Engineer: A glutamine on one of the target's strands meets several CDR2 residues of our nanobody. The target is a GNAT family N-acetyltransferase from Actinomycetes.

Target sequence: MDIDRVAELRRWEEAGAVWRVVGRTATSVTISLLSCDGGEQVGLFTSADPRVLDFLGDRVTSEE

Starting nanobody: EVQLQESGGGLVQAGGSLRLSCAASGSTSGIDLMGWYRQAPGKQREVVAVITSSGSAAYVDSVKGRFTISRDNAKNTVYLQMNSLKPEDTAVYYCNVQIKTGGWTQEWGKGTLVTVSS

Predicted structure:
């Protein structure tokens, strides 16, 4: 089953780390998970989960 | 304004290699994340690889071990070395940059066609 990506993104934000949208279609999003300084990519995933899309809204990075 | 120009696409036999290049010009000082994307006929554009300004790369699973992204920050150029090419890699490949100048924006290249024949 799929990983709960909303919980993952929340944990990433709570840890002071960065996520960044690297791809977006009408129905899906691809996210890069980055270290706190933005210099190291530690994950990359694509999700079509509407809850992820709702969590992100119009944001392209956690740094906004 | 940032302009992107891809090169290096072409026709290659399965198992072969190609190297794509994408040079950024214009107001390049805010360029951060650079990447390669591809769009096969009838499919949506998908990320292939992305690289940070410090050189940290990430890849989609379908290309890991076969493709290598790299960048030359002095030349504002990103590269994609594509080895062990398969027919399913056939697509138009696009360069993309994310730019921080006050907010976050992005720019796309015009694309370069890669055709892998069996």

Analyst: That is target Q41, numbering each chain sequentially rather than by an antibody scheme. Every structure and mutation effect here is predicted, not measured.

Engineer: Should I expect V50->K, S56->Y and A58->D in the binder's CDR2 to boost binding?

Analyst: No, expect a steep decline. Originally, V50 and S56 hydrogen-bond to target Q41, and A58 rests against target Q41 and L44. The variant has no reliable placement. Added bulk or charge may be responsible, but the mutations cannot be separated.

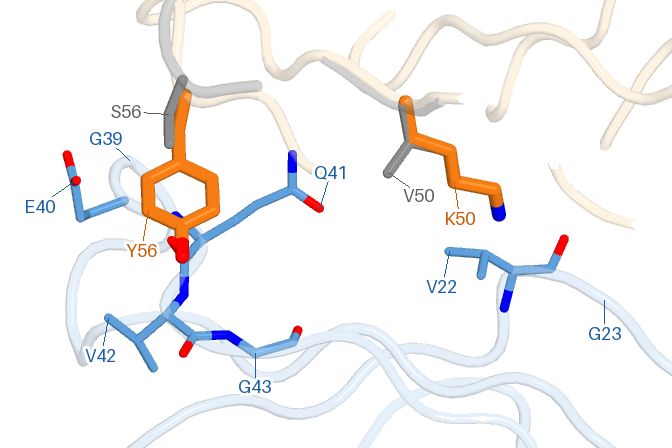
S56->Y and V50->K overlaid on the earlier pose near target V22, E40 and Q41, with old side chains gray, new ones orange and target residues blue. In every panel, a dashed line is a polar contact in that particular model; the text goes by what most predictions agree on, which may be fewer bonds.

Engineer: Does A58->L alone weaken the interaction?

Analyst: Yes, it is predicted to. Leucine keeps target Q41 but trades target L44 for G43, so the larger side chain may sit less well in these surroundings. The starting design stays.

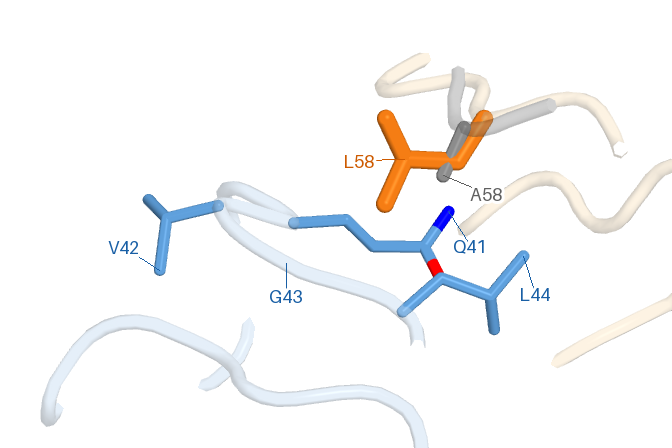
A58->L beside target Q41, G43 and L44.

Engineer: Does S56->N improve recognition of the target?

Analyst: No, predicted recognition worsens sharply. Serine lies against target E40 and hydrogen-bonds to target Q41 through both backbone and side chain. Asparagine yields no dependable pose, perhaps because its longer amide cannot replace the hydroxyl.

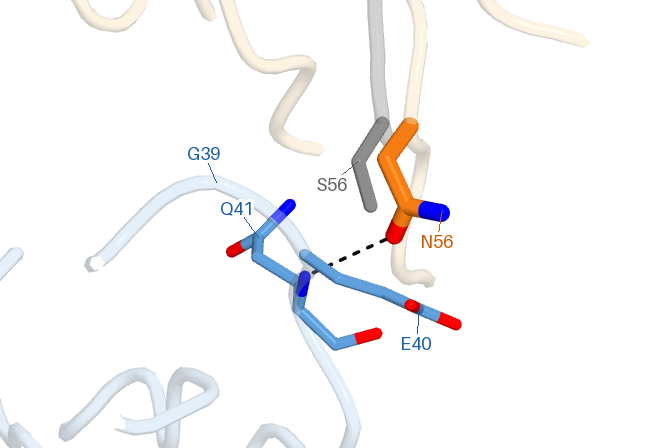
S56->N beside target G39, E40 and Q41.

Engineer: Claim: a variant with L33->F, S53->T and A58->L binds about as well as the starting design. True or false?

Analyst: False; it is predicted to bind better and becomes the best design so far. In CDR1, L33 only grazes target R20, V22 and Q41, whereas the broad phenylalanine ring presses against these and target L34. L58 now spans target Q41 through L44, and position 53 has no lasting contact either way. Binder V47 and V50 gain target L44, while binder T52 loses its hydrogen bond to target G39. This round isolates no single mutation.

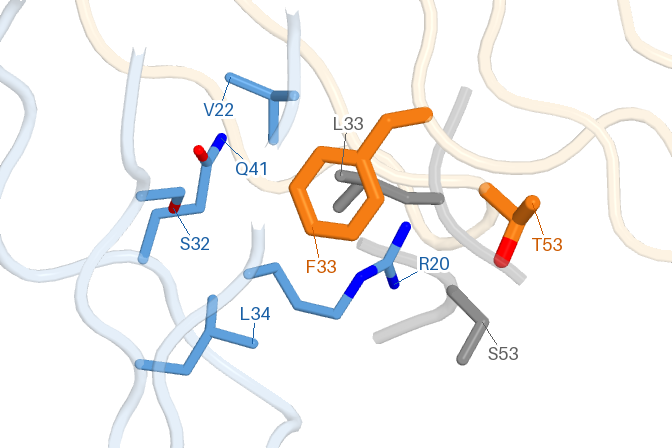
L33->F and S53->T with target R20, V22, L34 and Q41.

Engineer: On that design, is F33->Q going to bind worse?

Analyst: Yes, far worse in the prediction. With a polar amide in place of the ring, no trustworthy pose emerges. Target V22, L34 and the hydrocarbon stem of R20 probably prefer a nonpolar cover.

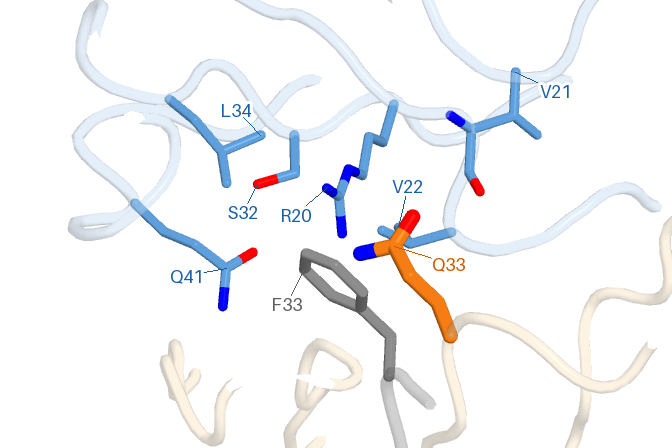
F33->Q with target R20, V22, L34 and Q41.

Engineer: Is G102->D in CDR3 predicted to improve on the best design so far?

Analyst: Yes, and it is carried forward. Neither residue steadily touches the target. Elsewhere, binder V47 gains a backbone hydrogen bond to target T46, and binder W108 meets target T25. The effect may be indirect, through the shape of a less flexible loop.

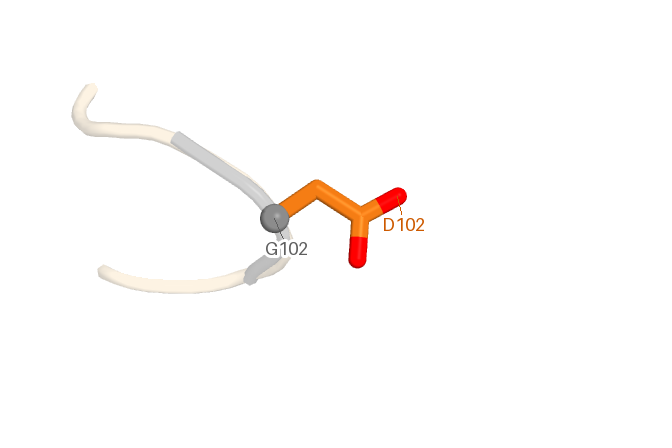
G102->D, with no target residue close enough to draw.

Engineer: Should I expect F33->V, I51->L and T52->N to boost binding?

Analyst: No, expect a decline. Of the ring's partners, valine retains only target V22. Position 51 still skims target Q41, and N52 adds a hydrogen bond to the backbone of target G39, but binder V47 and V50 lose their backbone bonds to the target. Any of the mutations could contribute.

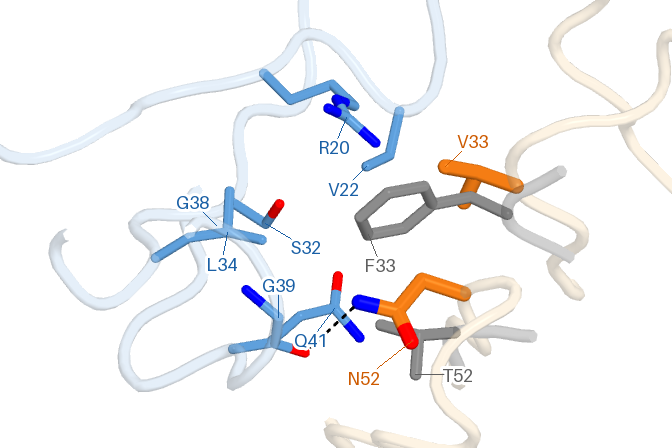
F33->V and T52->N with target R20, V22, G39 and Q41.

Engineer: Does Y59->P in CDR2 weaken the interaction?

Analyst: No, the modelled interaction tightens, so proline is kept. Tyrosine brushes target L44, and proline has no regular partner. Binder V47, V50 and V60 gain packing against target F45, Q41 and L44 respectively, though some contacts lapse, including binder L58 with target L44. Proline's constrained backbone may reposition its neighbours.

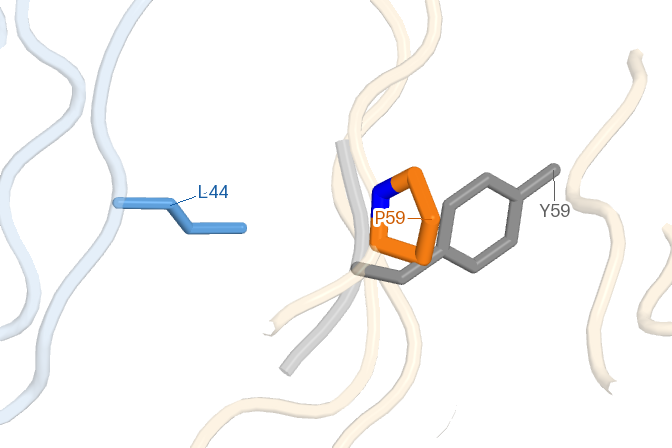
Y59->P near target L44.

Engineer: Does S56->R confer improved recognition?

Analyst: No, predicted recognition is much worse. Serine now hydrogen-bonds to target E40 as well as Q41. Arginine could in principle pair with that glutamate, yet the variant finds no convincing pose. Fit probably matters more than charge here.

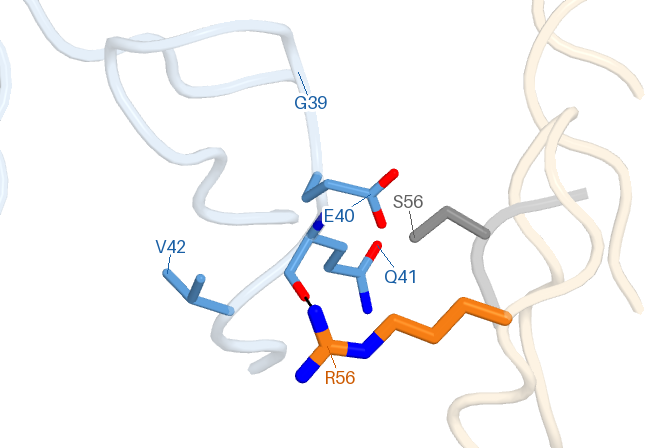
S56->R beside target E40 and Q41.

Engineer: Claim: combining S56->R, L58->D and N96->S leaves binding about equal. True or false?

Analyst: False; computed binding is far worse. Besides replacing S56, this puts a charge where L58 lies along target Q41 to G43 and shortens a CDR3 residue near target V22 and G23. Placement is unreliable, as with S56->R alone, so the round says little about the other mutations.

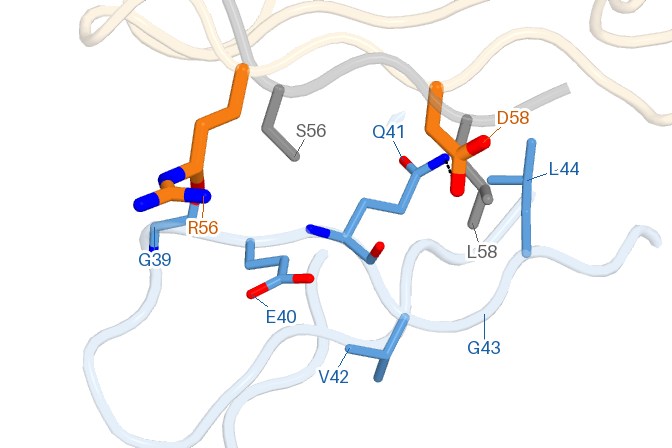
L58->D and S56->R along target G39 to L44.

Engineer: Is the reversion L58->A going to bind worse?

Analyst: Yes, it is predicted to. Alanine keeps target Q41 but no longer reaches V42 or G43, and binder V47 loses target F45. Leucine hurts in the starting design and helps here, so its value appears to depend on the surrounding mutations.

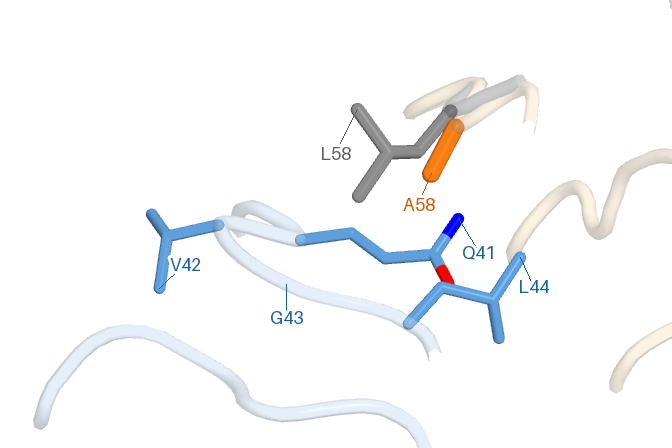
L58->A beside target Q41, V42 and G43.

Engineer: Are V50->W, L58->Y and Q106->Y together predicted to be an improvement?

Analyst: No, a large step backward. V50 nestles among target V22, Q41 and L44, L58 lies along the Q41 strand, and Q106 in CDR3 hydrogen-bonds to the backbone of target R24. The variant cannot be placed with confidence, possibly because the rings crowd the interface.

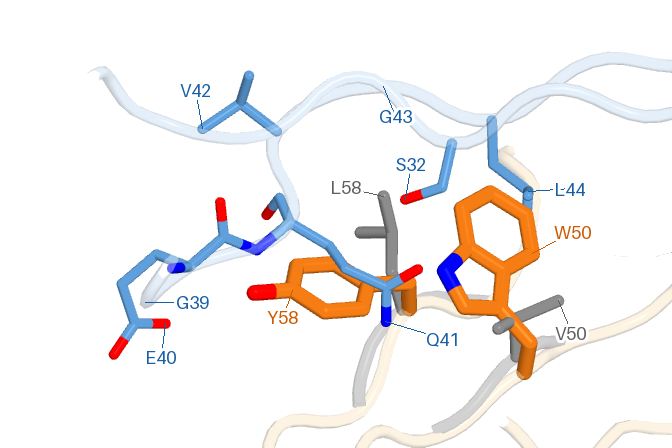
V50->W and L58->Y overlaid on the earlier pose, along target G39 to L44.

Engineer: Should I expect a boost from I51->L, T52->N and N96->G?

Analyst: No, expect a large decline. L51 stays marginal, N52 exchanges packing against target Q41 for a bond to the backbone of target G39, and G96 loses a light touch on target V22 and G23. Binder V47 also loses its bond to target T46. Glycine might loosen the base of CDR3, but it is not tested alone.

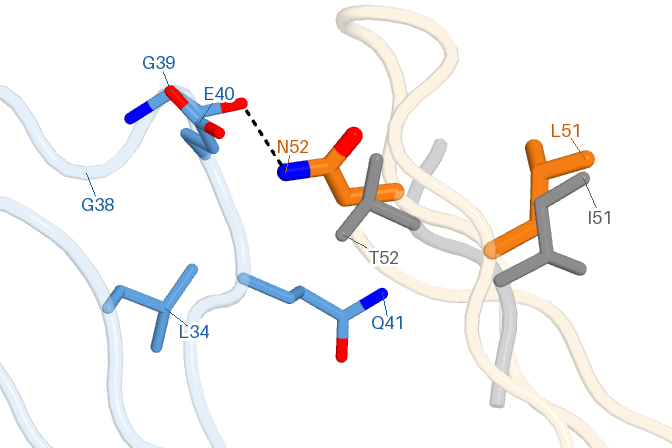
T52->N and I51->L with target L34, G39 and Q41.

Engineer: Does A57->Y in CDR2 weaken the interaction?

Analyst: Yes, the predicted weakening is severe. Both residues merely graze target Q41, but binder V47, V50 and V60 lose the packing that arrives with P59. The bulky ring may shift this stretch of the binder.

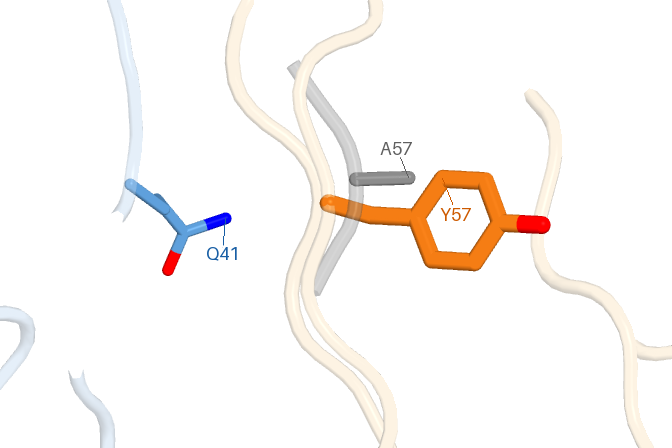
A57->Y near target Q41.

Engineer: Does N96->E improve recognition?

Analyst: No, modelled recognition worsens. Glutamate, like asparagine, hardly reaches target V22 and G23, and binder V50 loses its contact with that valine. A charge may be unwelcome beside this nonpolar patch.

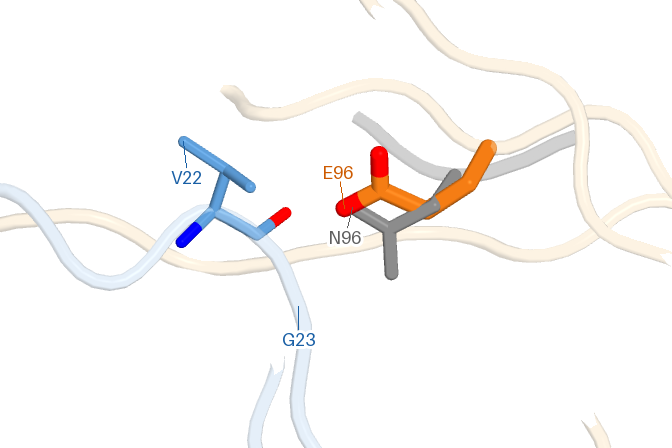
N96->E near target V22 and G23.

Engineer: Claim: the N96->L variant and the best design so far bind about equally. True or false?

Analyst: False; the variant is predicted to bind worse. Leucine likewise only skirts target V22 and G23. Binder Q98 swaps its hydrogen bond to target V22 for bonds to R20 and V21, and binder L58 regains target L44. These contacts do not explain the decline, and charge cannot be the whole story at position 96.

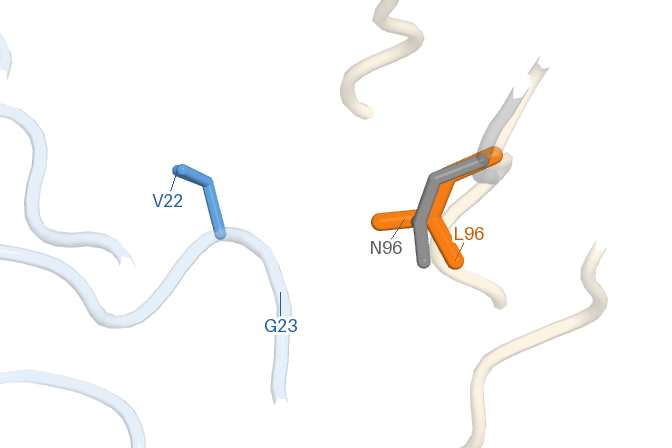
N96->L near target V22 and G23.

Engineer: Is S56->V going to bind worse?

Analyst: Yes, expect it to be far worse, with no credible pose. Valine is compact but branched, and has no hydroxyl for target E40 or the Q41 backbone. Alongside asparagine and arginine, it suggests that serine's size and hydrogen bonding both matter.

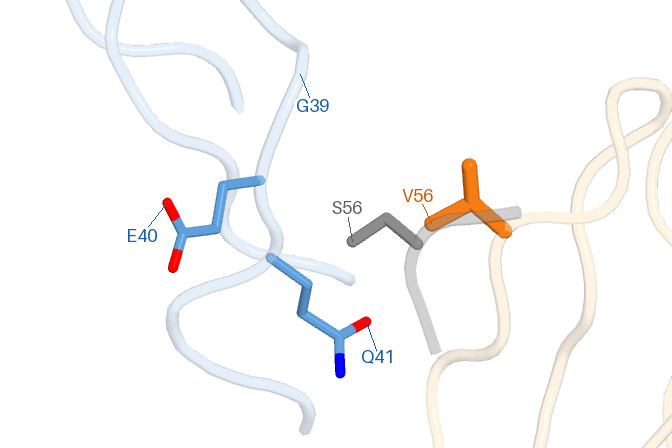
S56->V beside target G39, E40 and Q41.

Engineer: Are I51->V, A57->S and L58->Q predicted to improve on the best design so far?

Analyst: No, they are a big step backward. Positions 51 and 57 remain at the fringe of target Q41, while Q58 keeps target Q41 and G43 and trades V42 for L44. Such modest contact changes do not account for the size of the drop.

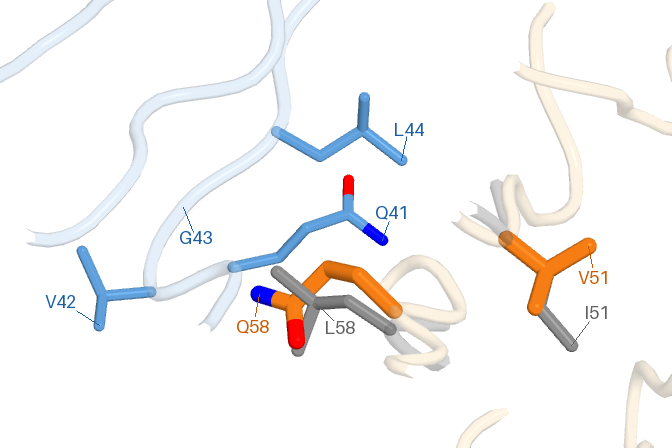
L58->Q and I51->V along target Q41 to L44.

Engineer: Should I expect F33->I to boost binding?

Analyst: No, expect a sharp decline. Isoleucine keeps target R20 and V22 but misses L34, and binder V50 loses its packing against target Q41. The ring's shape probably matters beyond its hydrophobicity. Reach alone does not set the penalty, since the combination containing the smaller V33 declines less on an earlier design.

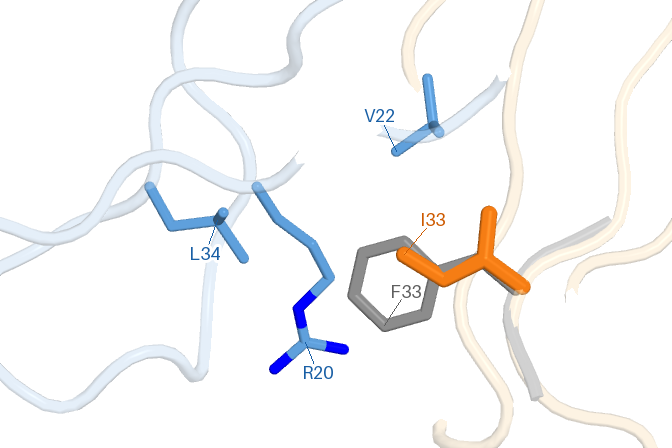
F33->I with target R20, V22 and L34.

Engineer: Which design is best overall?

Analyst: The one carrying L33->F, S53->T, A58->L, Y59->P and G102->D. It is predicted to bind far better than the start, with a confidently modelled interface.

Its sequence: EVQLQESGGGLVQAGGSLRLSCAASGSTSGIDFMGWYRQAPGKQREVVAVITTSGSALPVDSVKGRFTISRDNAKNTVYLQMNSLKPEDTAVYYCNVQIKTDGWTQEWGKGTLVTVSS

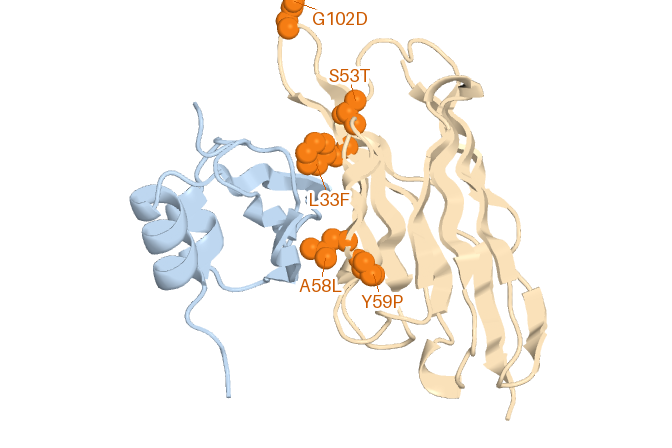
The whole final complex, with the target pale blue, the binder pale orange and side chains that differ from the start as orange spheres.

Engineer: What does this target want from a binder?

Analyst: The predictions favor hydrogen bonds to the target's strands, surrounded by closely fitted nonpolar side chains. Single mutations make the clearest case for phenylalanine at binder position 33, covering target R20, V22 and L34, and serine at 56, bonding to target E40 and Q41. In the final context, they also favor leucine at 58 along target Q41 to G43.

Other contacts are modelled but not tested individually. Binder V47 and V50 pack around target L44 and make backbone bonds to target T46 and Q41. Binder D32 forms a salt bridge with target R20, which binder W104 also lies against. Binder Y37 and Q98 bond to the backbone of target V22, and binder Q106 and W108 to that of target R24.

The predictions also favor binder A57, P59, N96 and D102, which have little or no direct contact and may help shape the binding surface. They argue against a polar or branched aliphatic residue at 33, anything larger than serine at 56, a bulky ring at 57, and replacing the asparagine at 96.